Researcher: The target is a DUF494 family protein from Deferribacterales, or possibly one domain of it: MEKFVIALNLVIDYIDSSDKVSEKDLADYLQSTGFEDNEIRQVLAVLDMNSFAPFAGYRYFSRKERNIFTDESMNYLQKLHITGVMDMVSLETVIESLLDTDNYRIGVEQVKNHVLFCLMEKKSLFAESAGDYEEYDH

The starting design is a 71-residue minibinder: SMNKMIRRGIKFYVKMSGDKDLKKVEKIFELAQKLKEKDRQNYANKFMSIMFDALMKGKSVDELIEILKKQ

In silico complex, binder last:
Amino acid sequence: MEKFVIALNLVIDYIDSSDKVSEKDLADYLQSTGFEDNEIRQVLAVLDMNSFAPFAGYRYFSRKERNIFTDESMNYLQKLHITGVMDMVSLETVIESLLDTDNYRIGVEQVKNHVLFCLMEKKSLFAESAGDYEEYDH
Amino acid sequence: SMNKMIRRGIKFYVKMSGDKDLKKVEKIFELAQKLKEKDRQNYANKFMSIMFDALMKGKSVDELIEILKKQ
């Protein structure tokens, strides 16, 4: 489990710094850092990169959002969606959680924390650990 | 809600660390709420950053508690 979180965070950083982000690129990256095929498959399953139409991937940022998010953070959020790492529902969840903070400017490192949490929620890791959150989620 | 999100993250941390003392979940949550007193709007991001960094470094629950006390 600890290795899974490390791998997921490495992927989150890789997406920020890399021009090429396909499922194969991520698998090759994780393999190069020492992860086993089973561990890589678990990470890729959480990402679910196989479902996006490229033409539906653009997320328009409002003027209010552009005043709060840095260009770097907006570019990263777009990249998550365009590359298929994050679907639109998950992306909107991350944006909503970021807008619920008090920061006058939201940078990419804050975005990465919220992305990590969202991806761990998507895998149900927190729900499996807690056991009772789903009963209270309306 | 942010409190539910934070609490779920703490439960995960305690489970990952193999710590059997579930009272530590509430202890860590109380420390996270103390961060809120210092910075109501930014405390959650500060807490998540500290927690995920500690998790990736393999810090014990007791080590996380000490880190949070020093904030």
């Amino acid at each position: 489990m600890e290795k899974f979180v490390i791998a997921l965070n490495l992927v989150i950083d890789y997406i920020d710094s890399s021009d090429k982000v396909s499922e194969k690129d991520l698998a090759d990256y994780l393999q190069s850092t020492g992860f086993e095929d089973n561990e890589i498959r678990q990470v890729l399953a959480v990402l679910d990169m196989n479902s996006f139409a490229p033409f539906a991937g653009y997320r328009y940022f409002s003027r209010k959002e552009r005043n709060i998010f840095t260009d770097e953070s907006m570019n990263y959020l777009q990249k998550l969606h365009i590359t298929g790492v994050m679907d639109m529902v998950s992306l909107e969840t991350v944006i909503e959680s970021l807008l619920d903070t008090d920061n006058y400017r939201i940078g990419v490192e804050q975005v990465k924390n919220h992305v990590l949490f969202c991806l761990m929620e998507k895998k149900s890791l927190f729900a499996e650990s807690a056991g009772d959150y789903e009963e209270y989620d309306h | 809600s942010m409190n539910k999100m934070i609490r779920r993250g703490i439960k995960f941390y305690v489970k990952m660390s193999g710590d059997k003392d579930l009272k530590k979940v509430e202890k860590i949550f109380e420390l996270a709420q103390k961060l809120k007193e210092k910075d109501r709007q930014n405390y959650a991001n500060k807490f998540m950053s500290i927690m995920f960094d500690a998790l990736m470094k393999g810090k014990s629950v007791d080590e996380l508690i000490e880190i949070l006390k020093k904030q």

Where do they meet?

Modeller: Mainly along the binder's first and third helices. In the first, M5 rests on target F117, F12 on target M120, L125 and F126, and M16 on target M1, while R8 and K11 form salt bridges with target E121 and D132. In the third, N45 hydrogen-bonds to target N113, M48 and F52 cover the target's surface from H114 to M120, and L55 and M56 reach target V5.

All structures here, and all verdicts on whether binding rises, falls or holds, are computed rather than measured. Each trial is compared with the baseline, the best design so far.

Researcher: What does F52->W do to the binder?

Modeller: It is predicted to diminish binding. The phenylalanine lies against target L116, F117 and M120, whereas tryptophan yields no reliable placement of the binder. The patch suits a hydrophobic ring, but the larger indole may not fit.

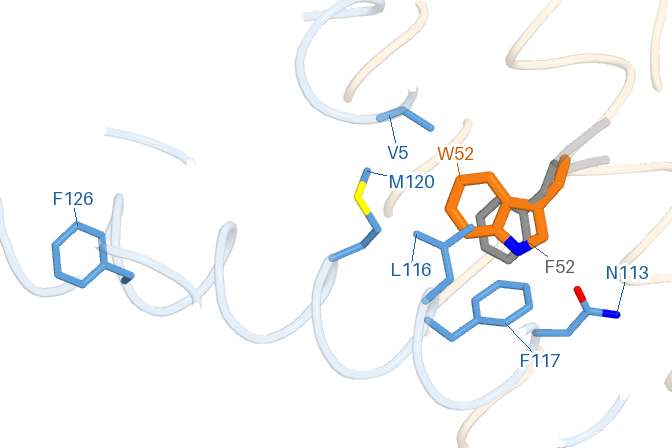
F52->W near target L116, F117 and M120, with the old side chain gray, the new one orange and target residues blue. Each close-up shows one of several predicted models, with close polar atoms joined by dashes; the text goes by what most predictions agree on, which may be fewer bonds.

Researcher: What about R8->H with N42->S?

Modeller: The pair comes out behind in the prediction, and the binder's position becomes uncertain. R8 pairs with target E121, a bridge that the shorter, mostly neutral histidine would struggle to keep. Loop residue N42 only grazes target N103 and Q110, so I suspect the arginine, though neither change is isolated.

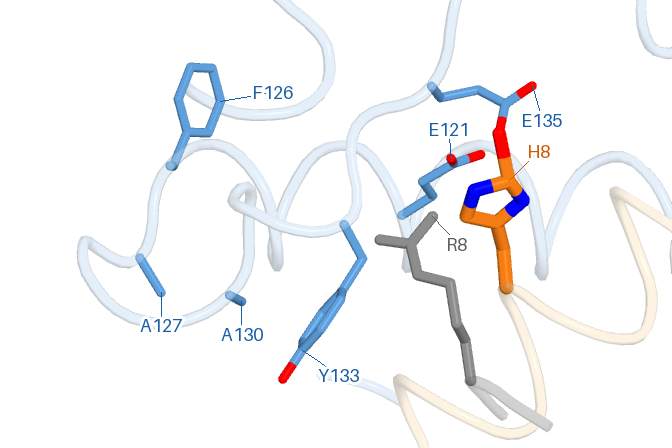
R8->H, with target residues including E121, F126 and Y133.

Researcher: And Q41->A with M56->A?

Modeller: Predicted affinity increases greatly, and this becomes the baseline. In the loop, Q41 brushes target D102, while alanine lightly touches T101 through N103. In the third helix, M56 contacts target V5, I6 and N9, while alanine keeps only V5. Binder L55 also gains target M1. Smaller side chains may let the binder settle more comfortably, but the credit belongs to the pair.

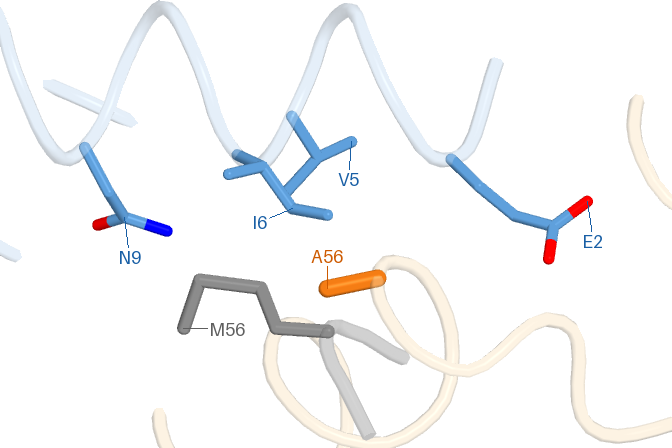
M56->A beside target E2, V5, I6 and N9.

Researcher: How does M2->A fare?

Modeller: It is predicted to bind much more weakly. The backbone of this loop residue hydrogen-bonds to target D100, but with alanine it merely skims D100 and T101. Binder M5 also loses target S97, and F12 loses target M1. Alanine has the same backbone atoms, so the methionine side chain may help position this end of the binder.

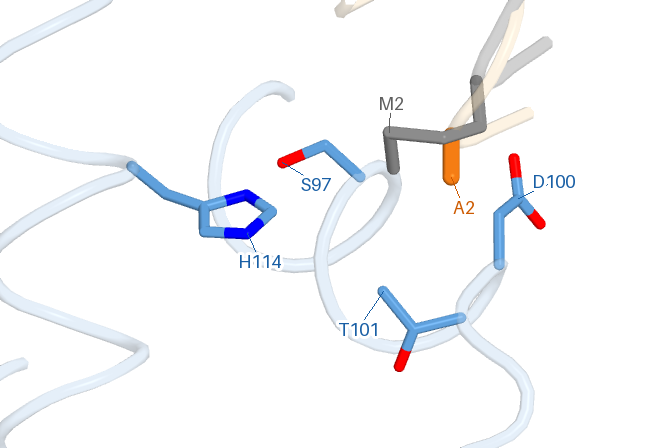
M2->A near target S97, D100, T101 and H114.

Researcher: What happens with K11->W?

Modeller: It underperforms badly in silico. In the baseline, this first-helix lysine lies against target Y133; with tryptophan, no dependable complex emerges. Acidic target residues D132 and E135 are nearby, so a flexible positive side chain probably suits the spot better than a bulky neutral ring.

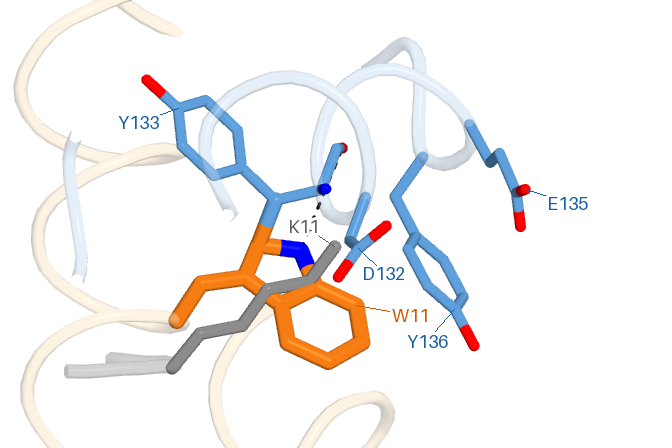
K11->W near target D132, Y133, E135 and Y136.

Researcher: And N45->Q?

Modeller: Predicted affinity decreases sharply. The asparagine, in the third helix, sits against target Q110 and hydrogen-bonds to N113. Glutamine leaves the binding arrangement unresolved. It offers the same amide one carbon farther out, which suggests that reach matters as much as polarity.

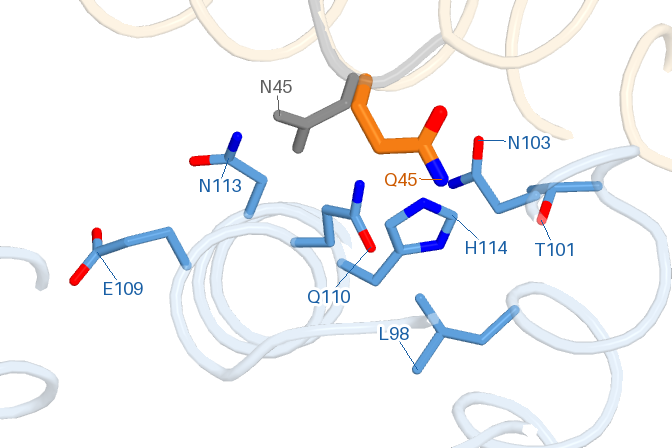
N45->Q among target residues including Q110, N113 and H114.

Researcher: What comes of K4->N with F52->H?

Modeller: Together they are predicted to diminish binding severely, with no trustworthy docking. K4, in the first helix, has no lasting target contact, while F52 covers target L116 and F117. A polar imidazole on that greasy patch is the likelier cause, although the asparagine could contribute.

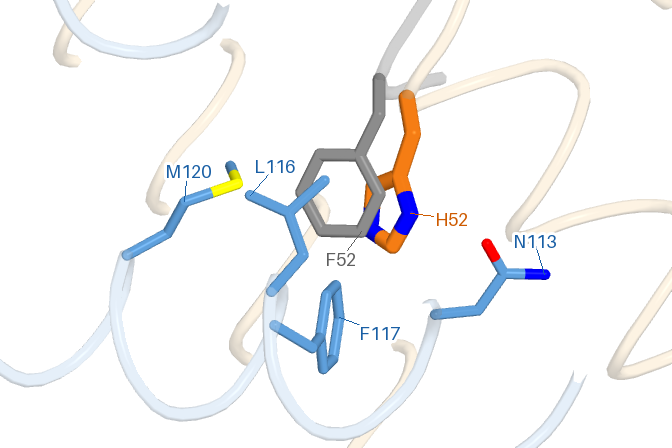
F52->H beside target N113, L116, F117 and M120.

Researcher: How about L55->F with K57->E?

Modeller: That variant comes out far behind in the prediction and cannot be placed with confidence. At this end of the third helix, L55 touches target M1 and V5, and K57 just reaches target E2. The ring might crowd its neighbours, the glutamate might repel E2, or both.

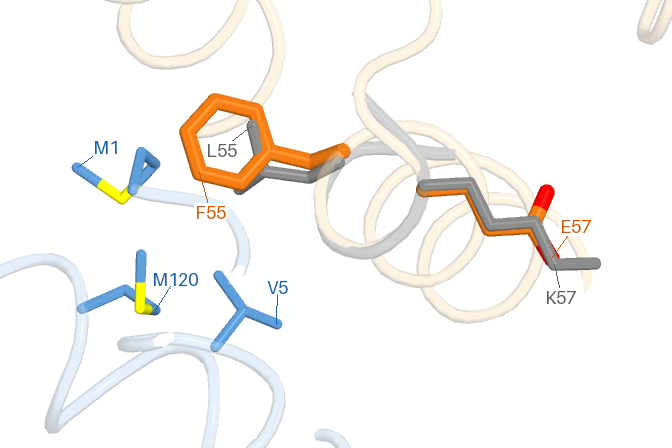
L55->F and K57->E laid onto the earlier design's pose, with target M1, V5 and M120.

Researcher: What does A41->D do?

Modeller: The design is predicted to bind far more weakly. Alanine sits lightly against the target's loop from T101 to N103, whereas aspartate gives no convincing bound structure. A negative charge so near target D102 is plausibly repelled.

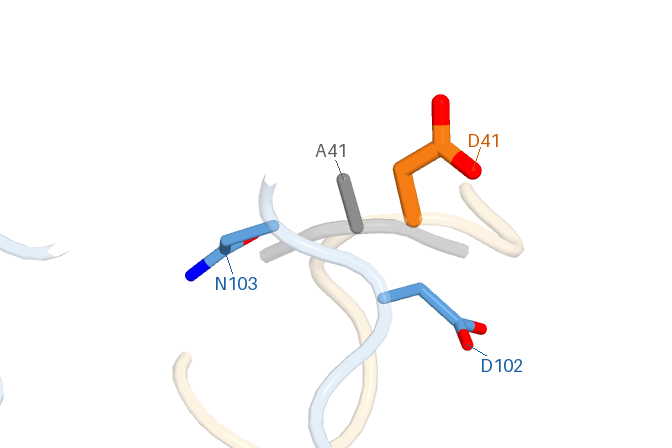
A41->D next to target D102 and N103.

Researcher: And its neighbour, with R40->Q?

Modeller: Predicted affinity decreases steeply, and the pose becomes doubtful. The arginine both leans on target D102 and forms a salt bridge with it. Glutamine can hydrogen-bond but carries no charge, so that attraction appears to be important.

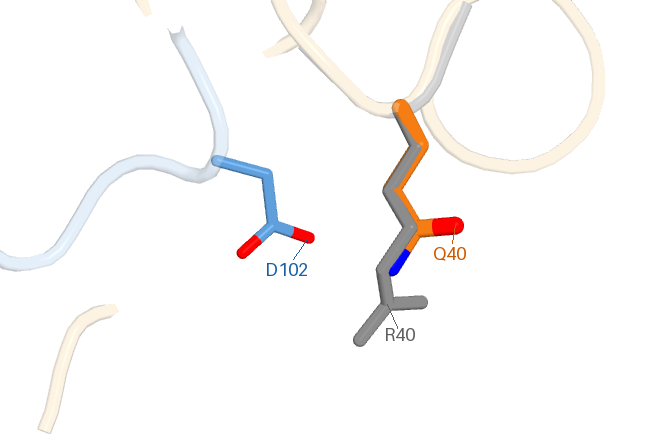
R40->Q laid onto the earlier design's pose, with target D102.

Researcher: What about A44->V?

Modeller: It is predicted to boost binding and is carried forward as the baseline. Alanine, early in the third helix, makes no consistent contact, but valine reaches target T101, probably filling a small gap. Other contacts rearrange too. Binder N3 gains a hydrogen bond to the backbone of target D100, and R8 and F12 gain target F117. Meanwhile, binder M2 loses its bond to D100, and F12 and L55 no longer pack against target M1.

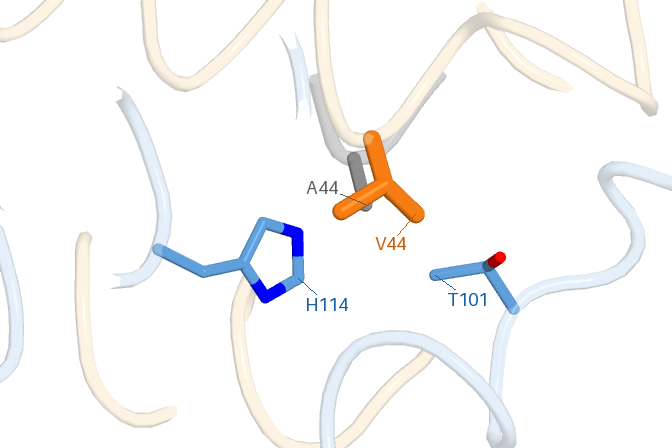
A44->V beside target T101 and H114.

Researcher: How does M16->G turn out?

Modeller: It underperforms by a wide margin in silico, leaving no credible pose. This first-helix methionine rests on target M1. Glycine removes the hydrophobic side chain and may also loosen the helix.

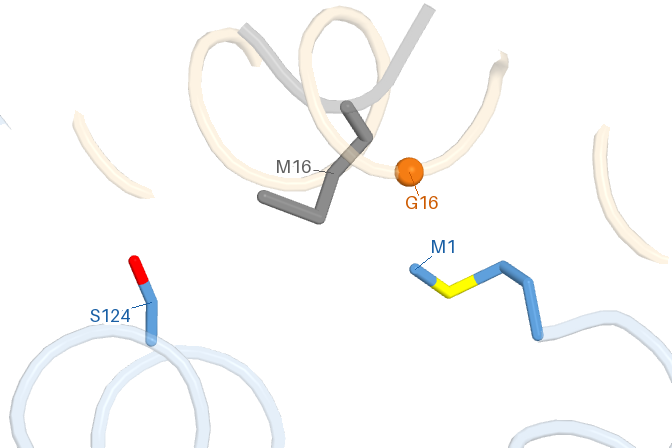
M16->G near target M1 and S124.

Researcher: And L55->M?

Modeller: Predicted affinity is essentially unchanged, so the baseline keeps leucine. Leucine now only brushes target M1, E2 and V5, while methionine sits more firmly on M1 and V5. However, binder M5 loses target S97 and M48 loses target H114, so the gains and losses may cancel.

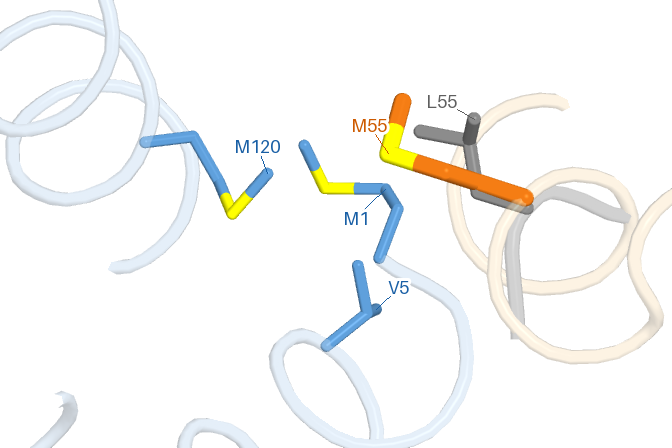
L55->M near target M1, V5 and M120.

Researcher: What do N42->Y and V44->Y do together?

Modeller: They are predicted to diminish binding greatly. N42 hydrogen-bonds to target N103 in the baseline, but its replacement finds no steady partner. Y44 trades valine's contact with target T101 for a hydrogen bond to H114. Binder S1 and M2 pick up target D100 and T101, respectively, while N3 loses its bond to D100, R40 its packing on D102, and M48 its contact with H114. The rings may be too large for this corner, though their effects cannot be separated.

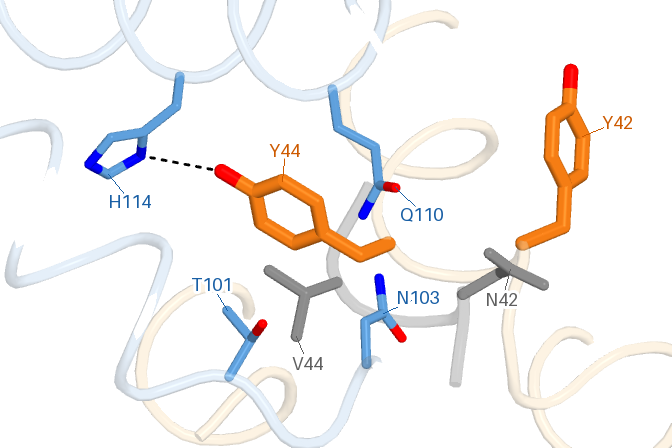
V44->Y and N42->Y with target T101, N103, Q110 and H114.

Researcher: What about M48->S?

Modeller: It comes out far behind in the prediction, without a well-defined complex. Methionine extends from the third helix across target N113, H114 and F117. Small, polar serine would presumably leave a hollow in the middle of the interface.

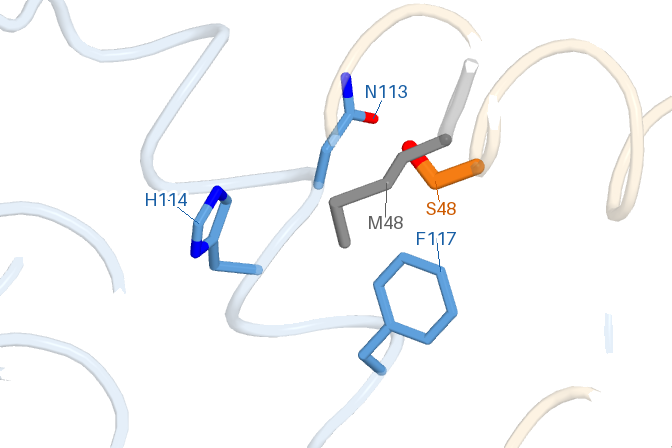
M48->S facing target N113, H114 and F117.

Researcher: And M5->T with F52->M?

Modeller: This pair is predicted to bind much more weakly. M5 lies on target S97, H114 and F117, whereas threonine hydrogen-bonds to D100 and the backbone of S97. M52 keeps phenylalanine's contacts with target L116 and F117 but swaps N113 for M120. Binder K4, A41 and N45 gain hydrogen bonds to target D100, N103 and H114, respectively, yet N45 and S49 lose their bonds to target N113, and M48 its packing there. The new polar contacts apparently fail to repay those losses, and either change could be responsible.

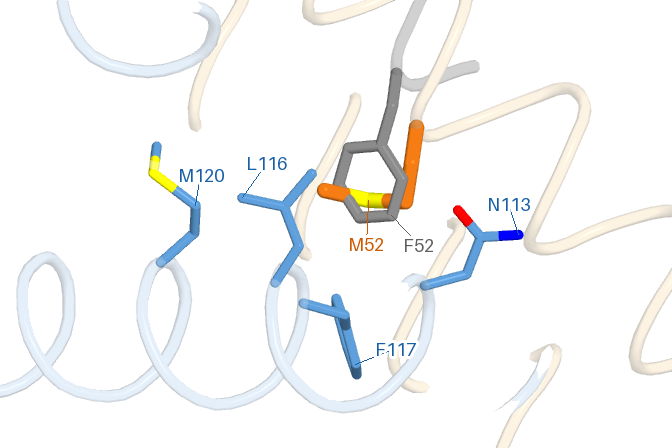
F52->M beside target N113, L116, F117 and M120.

Researcher: How do K4->I and K57->D fare?

Modeller: Predicted affinity decreases markedly, and the binder shifts on the target. Position 4 has no stable contact before or after, and position 57 loses only a faint touch on target E2. The contacts explain little, though losing two positive charges and adding a negative one could matter against this acidic target.

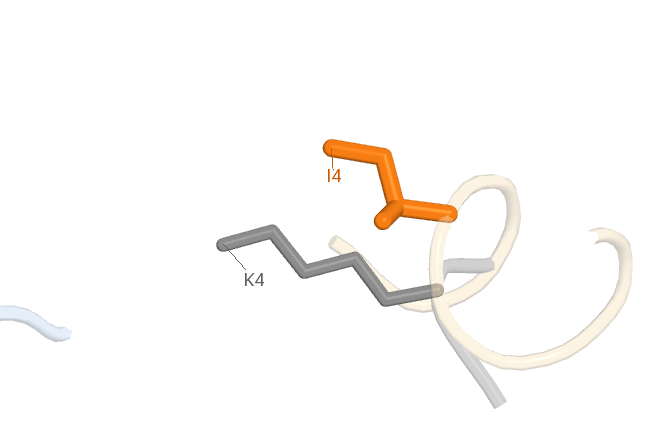
K4->I, with the old binder laid onto the new pose and no target residue close enough to be drawn.

Researcher: What does N3->L do?

Modeller: It underperforms heavily in silico, and the binder's placement is no longer clear. This loop asparagine hydrogen-bonds to the backbone of target D100. Leucine is similar in size, but its side chain cannot make that bond, which probably accounts for the drop.

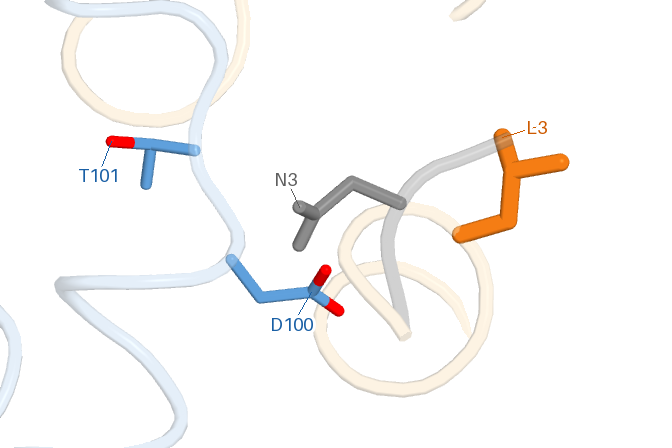
N3->L near target D100 and T101.

Researcher: And M48->L?

Modeller: It comes out ahead in the prediction and becomes the baseline. Leucine keeps methionine's contacts with target N113 and H114 but gives up F117, so contacts alone do not explain the gain. It may preserve the hydrophobic bulk that serine lacks while having less flexibility to lose on binding.

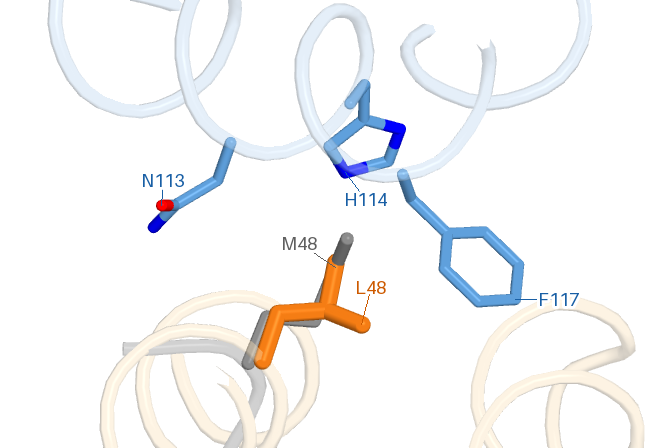
M48->L facing target N113, H114 and F117.

Researcher: Which design is best overall?

Modeller: This latest baseline, which carries Q41->A, A44->V, M48->L and M56->A. Its interface is modelled with confidence, and it is predicted to bind far more tightly than the start.

Its sequence is: SMNKMIRRGIKFYVKMSGDKDLKKVEKIFELAQKLKEKDRANYVNKFLSIMFDALAKGKSVDELIEILKKQ

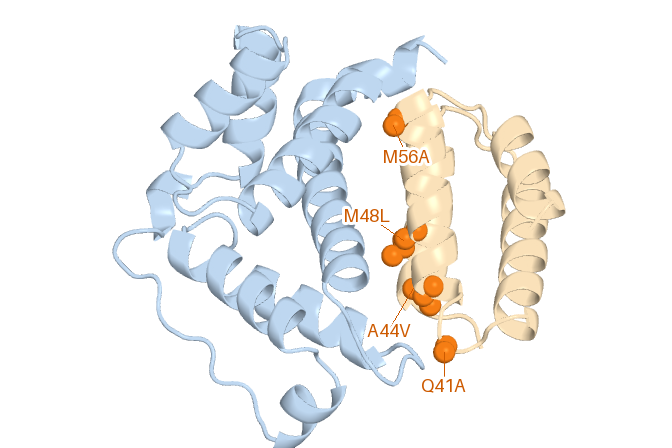
The whole final complex, with the target pale blue, the binder pale orange and the side chains that differ from the start as orange spheres.

Researcher: So what does this target want from a binder?

Modeller: The predictions favor a closely fitted hydrophobic centre. Binder M5, F12, M51 and F52 surround target F117, leucine at 48 covers target N113 and H114, valine at 44 meets target T101, and M16 reaches target M1. Leucine or methionine serves at 55, and alanines at 41 and 56 are favored as a pair.

Around that centre, they favor positive side chains facing the target's acids, with binder R40 at D102, R8 at E121 and K15 at E128, and lysine kept at 11. Short polar side chains supply the hydrogen bonds: binder N3 to the backbone of target D100, N42 to target N103, and N45 and S49 to target N113.

They argue against an acid at binder position 41, a neutral residue at 40, a longer amide at 45, a hydrophobe at 3, tryptophan at 11 or 52, and drastic shortening at 2, 16 or 48. Acids at 57 and tyrosines at 42 and 44 also look risky, although that evidence comes only from paired changes.